Biochemist: The target is lachrymatory-factor synthase, from Oleeae: MAEQKKWEGTVSTILENVNADQIWPFWKDFFSVHKWFPGNTTCEGIHGNNGEAGCIRYCGDLPVPAVDGAASSWTKERLIAIDHNEKSFSYEILDCNIGVKSYVANVKIYPVVAGENGGGCRTEWRFTVDPVEGWSLEDTVRNYEVWLKIMVKNMEAAVPK

The starting minibinder is: DDDEEELFIELFELFRRMLRRIEEKLEKSSGSDKGVSKLERRRRRVQNYLKQVIVIYEYFKKQEKR

Structure prediction before any mutation:
Amino acid sequence: MAEQKKWEGTVSTILENVNADQIWPFWKDFFSVHKWFPGNTTCEGIHGNNGEAGCIRYCGDLPVPAVDGAASSWTKERLIAIDHNEKSFSYEILDCNIGVKSYVANVKIYPVVAGENGGGCRTEWRFTVDPVEGWSLEDTVRNYEVWLKIMVKNMEAAVPK
Amino acid sequence: DDDEEELFIELFELFRRMLRRIEEKLEKSSGSDKGVSKLERRRRRVQNYLKQVIVIYEYFKKQEKR
């Protein structure tokens, strides 16, 4: 009774023509996540130094509905840990108006052999969260999968030639 | 660009399905004040998200053309 069953989801996508070293700089720039969402999403650091464990970003106008009737959504997110050698980081939502509680996620970039040059990457996004009112786990996972694909496609387009 | 359009269509269809489920629940409700109010708030939230997806899609299409 006191314990809700948490939702867990994992989504991933492959880029065939850019490698992990080319994509990681975009992900490790924790305060700049808004660059990879189309539209008016914003992000700024509100605590700590960018990319250091313990730093906090404030994200606004996310492509996720606000649950309090506000015109725009927001989150405050803390970087828990980052590993540049493994190209992974974990973060959590400290506060938000999008109805998400106990959210923790990990992003990891894996090298893969893909494309004609043999240099590709797989980006994996895992999360755990309390069940979100009005969503199903399946719809939640699909929503994350679509946004992951959008983000990495935008990152790919930003890779220097 | 065409791949990004398909992804936006997937988002659109996902939230349209969610809205349909809420509307079905509202049609089955007997008019309880508190239950109906919660479902109506949920419907408004989903409708607002669909508006955001449309705005984002139109922004993307505008960038593609010019």
């Amino acid at each position: 009774m006191a314990e809700q069953k948490k939702w867990e989801g994992t989504v991933s996508t492959i880029l065939e023509n850019v490698n992990a070293d080319q994509i990681w700089p975009f992900w490790k720039d924790f305060f700049s996540v808004h660059k990879w969402f189309p539209g008016n999403t914003t992000c700024e650091g509100i605590h700590g130094n960018n990319g250091e464990a313990g730093c906090i970003r404030y994200c606004g106008d996310l492509p996720v509905p606000a649950v309090d009737g506000a015109a725009s959504s927001w989150t405050k997110e803390r970087l828990i840990a980052i590993d540049h050698n493994e190209k992974s980081f974990s973060y959590e939502i400290l506060d938000c108006n999008i109805g998400v509680k106990s959210y923790v996620a990990n992003v990891k970039i894996y090298p893969v052999v893909a494309g004609e040059n043999g240099g590709g990457c797989r980006t994996e996004w895992r999360f755990t969260v309390d069940p979100v009112e009005g969503w199903s786990l399946e719809d939640t996972v699909r929503n994350y999968e679509v946004w992951l694909k959008i983000m990495v496609k935008n990152m790919e387009a930003a890779v220097p030639k | 660009d065409d791949d990004e359009e398909e992804l936006f269509i997937e988002l659109f269809e996902l939230f349209r399905r969610m809205l349909r489920r809420i509307e079905e629940k509202l049609e089955k409700s007997s008019g309880s004040d508190k239950g109906v109010s919660k479902l109506e708030r949920r419907r408004r939230r989903v409708q607002n998200y669909l508006k955001q997806v449309i705005v984002i899609y139109e922004y993307f299409k505008k960038q593609e053309k010019r």

Every structure here is a computed model, and every binding outcome a prediction drawn from it.

Should I expect the first trial's edit, Glu4Ile, to leave binding intact or change it?

Structural biologist: Change it, much for the better, in the prediction. The starting design has no reliable pose, whereas this one settles with Ile4, in its first helix, against target Ile150 and Lys153. A nonpolar side chain probably suits that isoleucine and the lysine's hydrocarbon stem. This becomes the working design.

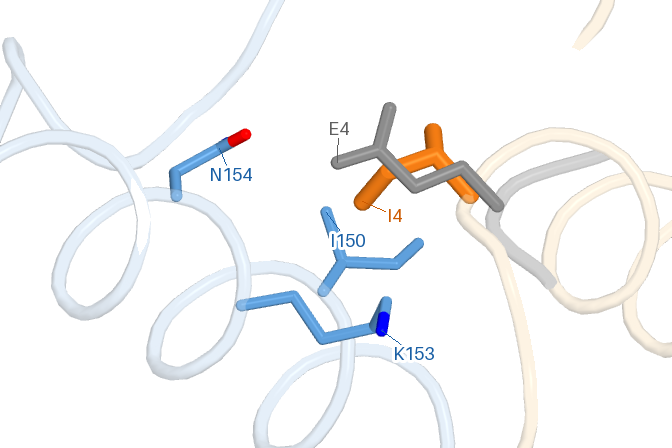
Glu4Ile beside target Ile150, Lys153 and Asn154, with the old side chain gray, the new one orange and target residues blue. In every panel, a dashed line is a polar contact in that particular model; the discussion ignores those that don't recur across predictions.

Biochemist: True or false: Tyr49Arg, in the second helix, makes it a weaker binder.

Structural biologist: True, it is predicted to be far weaker. Tyr49 lies against target Val64, Pro65 and Trp135, and arginine keeps only Pro65. A flexible, charged chain seems a poor substitute for a ring on this hydrophobic patch, despite a new salt bridge from binder Asp1 to target Lys153.

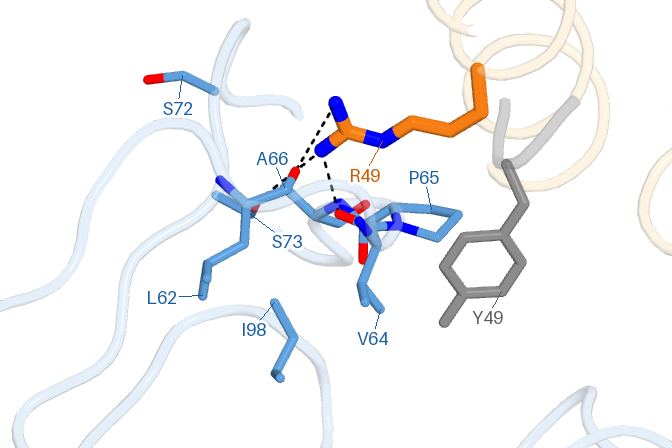
Tyr49Arg, with target residues including Val64, Pro65 and Ile98.

Biochemist: Could Phe8Leu with Tyr49Ile give a tighter hold?

Structural biologist: No, the modelled hold is looser. Phe8 rests on target Trp147, while leucine only grazes target Ile150. Ile49 meets the target's Pro63 to Pro65 stretch but misses Trp135. The pose shifts and binder Arg21 loses its salt bridge to target Asp139. Either lost ring could be responsible.

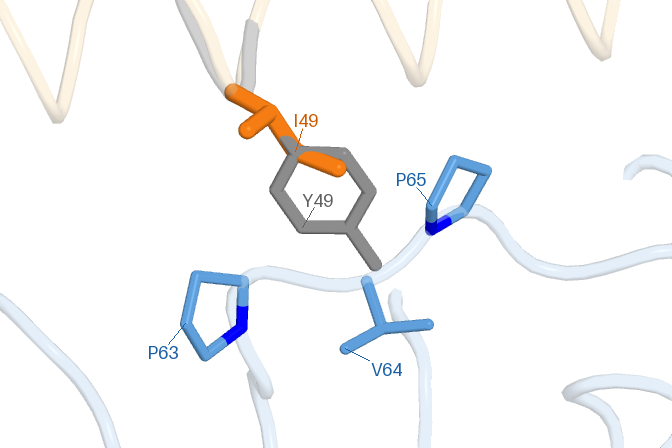
Tyr49Ile near target Pro63, Val64 and Pro65, with the old binder laid onto the new pose.

Biochemist: In which direction does Leu14Tyr push binding?

Structural biologist: Sharply downward, by prediction. Leu14, in the first helix, sits against Asp139 and Asn143 on a target helix. With tyrosine no dependable pose emerges, perhaps because the ring is too bulky there.

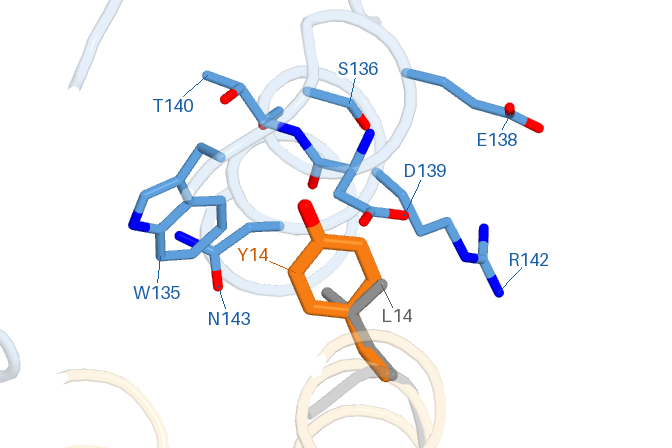
Leu14Tyr laid onto the earlier design's pose, near target Asp139, Arg142 and Asn143.

Biochemist: Which way does affinity move with Leu14Phe and Phe60Tyr?

Structural biologist: Predicted affinity goes down. Phe14 touches target Arg142 instead of Asp139 and Asn143. Tyr60 keeps the old contact with target Pro38, and binder Tyr49 gains a hydrogen bond to target Trp147. I suspect the ring at 14 again, though the edits aren't separated.

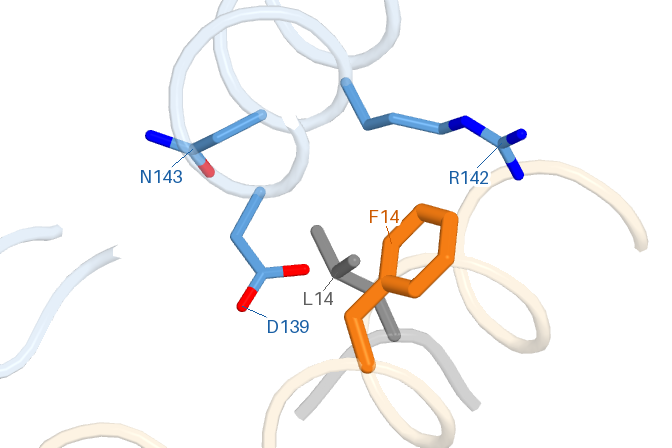
Leu14Phe beside target Asp139, Arg142 and Asn143.

Biochemist: Should I expect Leu14Phe with Tyr49Phe to leave binding intact?

Structural biologist: No, expect a large change for the worse. The model finds no convincing pose to replace the one that Leu14 and Tyr49 support. Position 14 is already suspect, so this says little about removing Tyr49's hydroxyl.

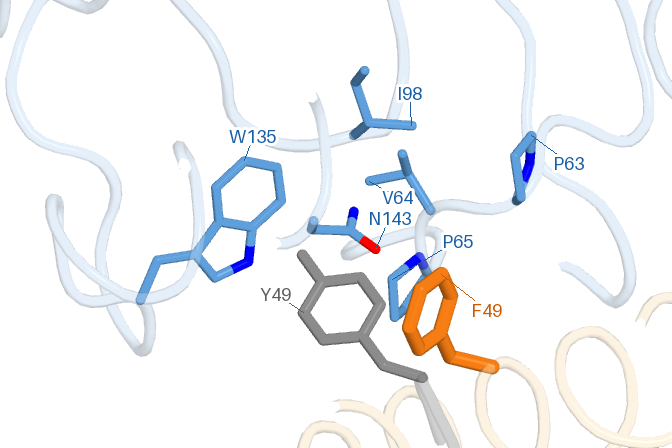
Tyr49Phe with target residues including Val64, Pro65 and Trp135.

Biochemist: True or false: Ile4Leu with Leu7Phe weakens binding.

Structural biologist: True, and greatly, in the prediction. In the working design, Ile4 and Leu7 together cover target Val146, Lys149, Ile150 and Lys153. The variant has no clear placement. Both replacements are hydrophobic, so shape probably matters too.

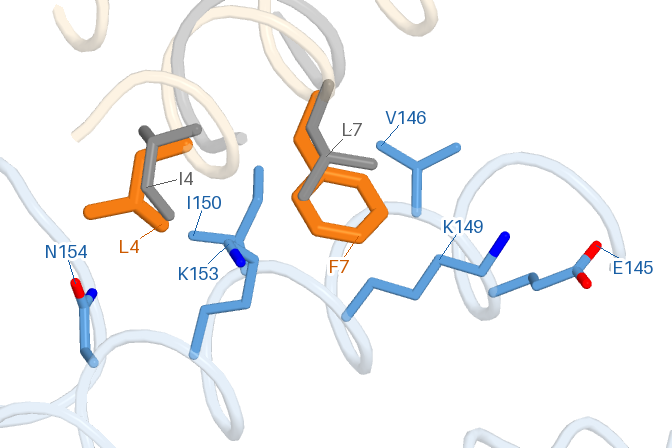
Ile4Leu and Leu7Phe laid onto the earlier design's pose, near target Val146, Lys149, Ile150 and Lys153.

Biochemist: Could Leu7Phe with Tyr49Gln tighten the hold?

Structural biologist: No, the predicted hold is far looser, again without a reliable pose. Phenylalanine may crowd Leu7's place on the target helix, and glutamine puts a polar amide where a ring meets target Val64, Pro65 and Trp135. Either could suffice.

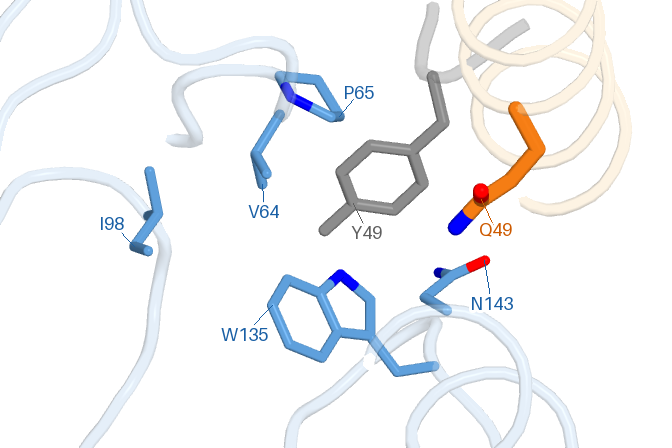
Tyr49Gln with target residues including Val64, Pro65 and Trp135.

Biochemist: In which direction does Leu11Val push binding?

Structural biologist: Downward, in the model. Both side chains touch target Val146 and Trp147, so those contacts alone don't explain it. Valine is shorter and less suited to helices, which may matter. Binder Tyr49 also leaves target Trp135 and picks up Pro63.

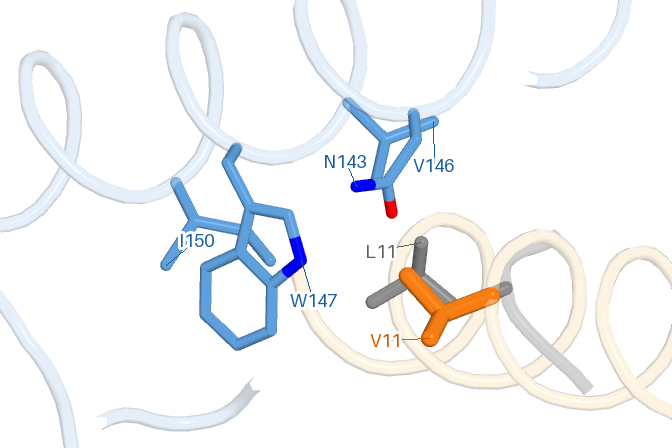
Leu11Val beside target Asn143, Val146, Trp147 and Ile150.

Biochemist: Which way does affinity move with Leu11Met and Met18Gln?

Structural biologist: Far downward, as computed, and the pose becomes uncertain. Methionine may fit target Val146 and Trp147 less snugly than leucine, while glutamine makes Met18's contact with target Trp135 more polar. I can't divide the blame.

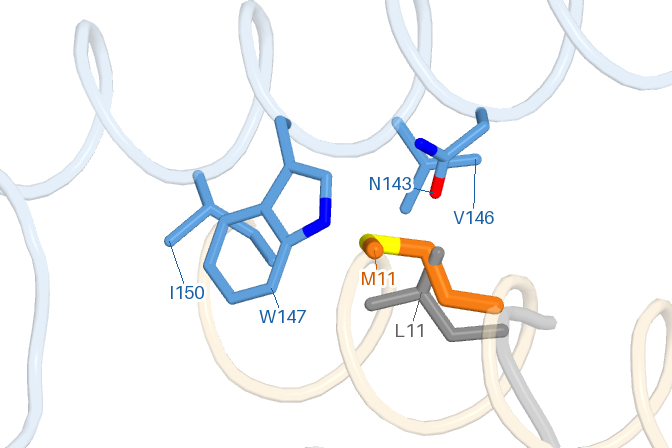
Leu11Met laid onto the earlier design's pose, near target Val146, Trp147 and Ile150.

Biochemist: Should I expect Phe15Tyr with Arg42Tyr to change binding?

Structural biologist: Yes, predicted binding is much better. Phe15 leans on target Trp135, whereas Tyr15 hydrogen-bonds to target Asn143 and Trp147, its hydroxyl apparently finding polar partners amid the hydrophobic surface. In the second helix, Tyr42 keeps arginine's contact with target Gly134 and adds Glu133. Binder Gln52 also gains a hydrogen bond to the backbone of target Leu62. Neither edit can claim sole credit, and both enter the working design.

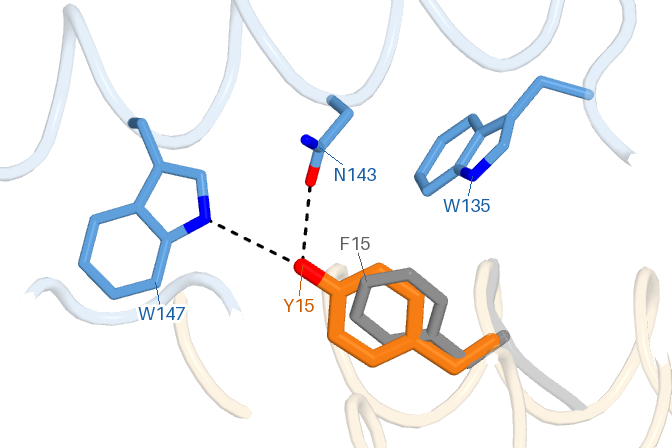
Phe15Tyr beside target Trp135, Asn143 and Trp147.

Biochemist: True or false: Leu14Gln with Tyr49Met makes it a weaker binder.

Structural biologist: True, much weaker by prediction. Leu14 now spans target Asp139, Arg142 and Asn143, and glutamine retains only Arg142. Met49 holds target Val64 and Pro65 but not Trp135, and binder Tyr15 loses its hydrogen bond to target Trp147. Both flexible replacements seem to cover the surface less well.

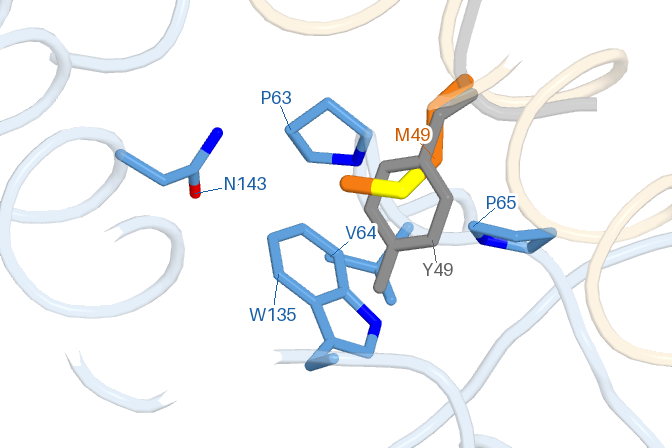
Tyr49Met with target residues including Val64, Pro65 and Trp135.

Biochemist: Could Gln52Leu with Ile56Ala give a tighter hold?

Structural biologist: Yes, the computed hold is tighter. Leu52 gives up the hydrogen bond to target Leu62 but stays against Pro63, Val64 and Pro65, a nonpolar loop that plausibly suits it. Ala56 keeps target Pro38 and releases Pro63. Binder Arg45 gains a hydrogen bond to the backbone of target Pro65, while Ile4 leaves target Ile150. The pair joins the working design, their separate contributions unknown.

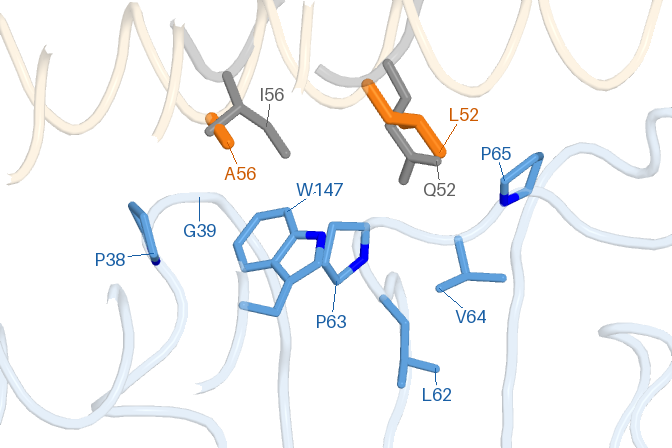
Gln52Leu and Ile56Ala with target residues including Pro38, Pro63, Val64 and Pro65.

Biochemist: In which direction do Arg45Asn and Tyr49Phe push binding?

Structural biologist: Steeply downward, in the prediction. Arg45 hydrogen-bonds to the backbone of target Pro65 and Ile98, while the shorter asparagine bonds to that of Ala66 and Ala70. The pose shifts, Phe49 lacks target Val64 and Trp135, and binder Tyr15 loses target Asn143. Arginine's reach may help fix the pose, but two things change here.

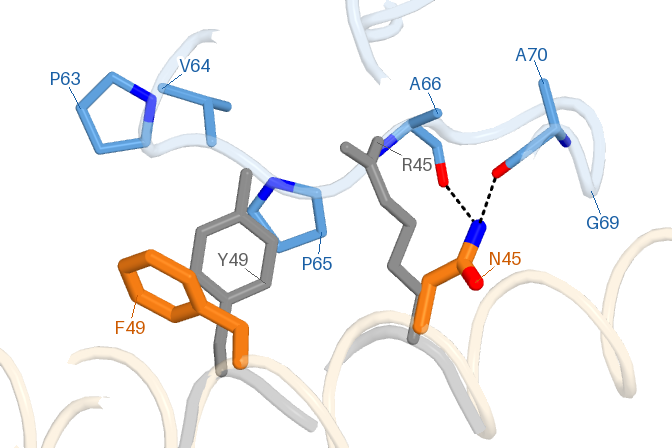
Arg45Asn and Tyr49Phe near target Pro65, Ala66 and Ala70, with the old binder laid onto the new pose.

Biochemist: Which way does affinity move with Asp3Glu and Tyr49Phe?

Structural biologist: Predicted affinity stays about where it is, so the working design stands. Phe49 keeps target Val64, Pro65 and Trp135. Glu3 forms a salt bridge with target Lys153, where aspartate has no steady contact. Unless the edits offset each other, the ring at 49 matters more than its hydroxyl, which points toward the partner edits in the earlier Tyr49Phe trials.

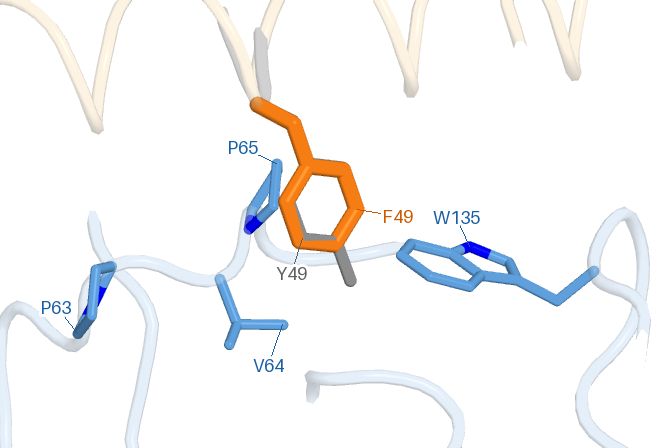
Tyr49Phe beside target Pro63, Val64, Pro65 and Trp135.

Biochemist: Should I expect Ile22His with Tyr59Ala to leave binding intact or change it?

Structural biologist: Leave it roughly intact, by prediction. Ile22 has no lasting target contact, while histidine hydrogen-bonds to the backbone of target Gly134. Ala59 still touches target Gly39, as tyrosine does. Both positions may be peripheral, and neither edit is kept.

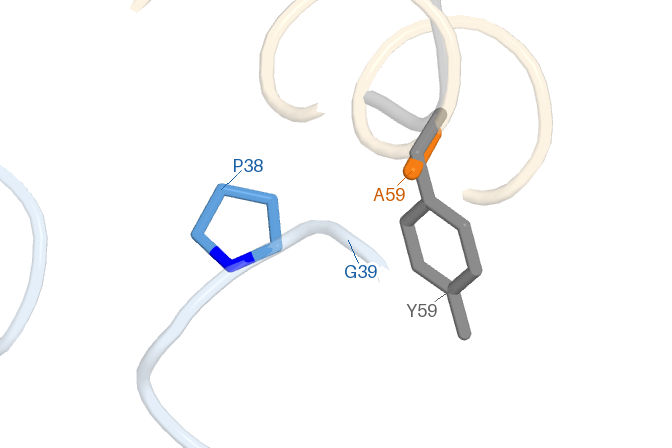
Tyr59Ala beside target Pro38 and Gly39.

Biochemist: Which design comes out best overall?

Structural biologist: The one carrying Glu4Ile, Phe15Tyr, Arg42Tyr, Gln52Leu and Ile56Ala. It is predicted to bind far better than the start, with a confidently modelled interface.

Its sequence is: DDDIEELFIELFELYRRMLRRIEEKLEKSSGSDKGVSKLERYRRRVQNYLKLVIVAYEYFKKQEKR

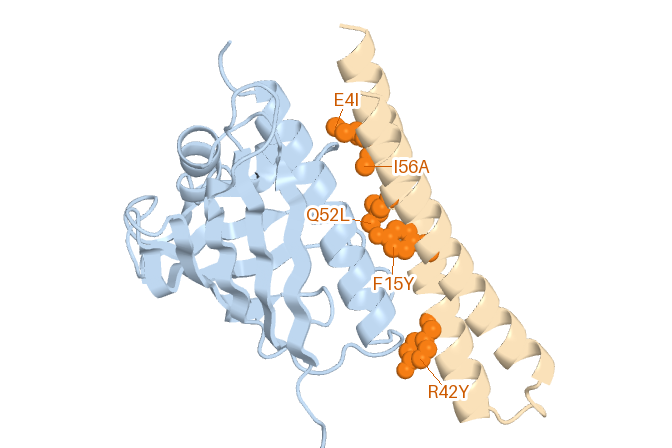
The whole final complex, with the target pale blue, the binder pale orange and side chains that differ from the start as orange spheres.

Biochemist: What does this target want from a binder?

Structural biologist: The predictions favor aliphatic side chains along the binder's first helix, namely Ile4, Leu7, Leu11 and Leu14, facing the target helix from Asp139 to Lys153. Beside them, Tyr15 hydrogen-bonds to target Asn143 and Trp147, Met18 covers target Trp135, and Glu10 and Arg21 pair with target Arg142 and Asp139, respectively.

On the second helix, they favor an aromatic ring at 49 spanning target Val64, Pro65 and Trp135, and a long arginine at 45 reaching the target's backbone. Leu52 with a small Ala56 suits the proline-rich loops, and Tyr42 lies over target Glu133 and Gly134, though those edits appear only in pairs.

They argue against glutamate at binder position 4, valine at 11, rings at 14 and arginine at 49. With less certainty, because the edits are paired, they also disfavor phenylalanine at 7, leucine at 8, glutamine at 14 or 18, asparagine at 45 and other nonaromatic residues at 49.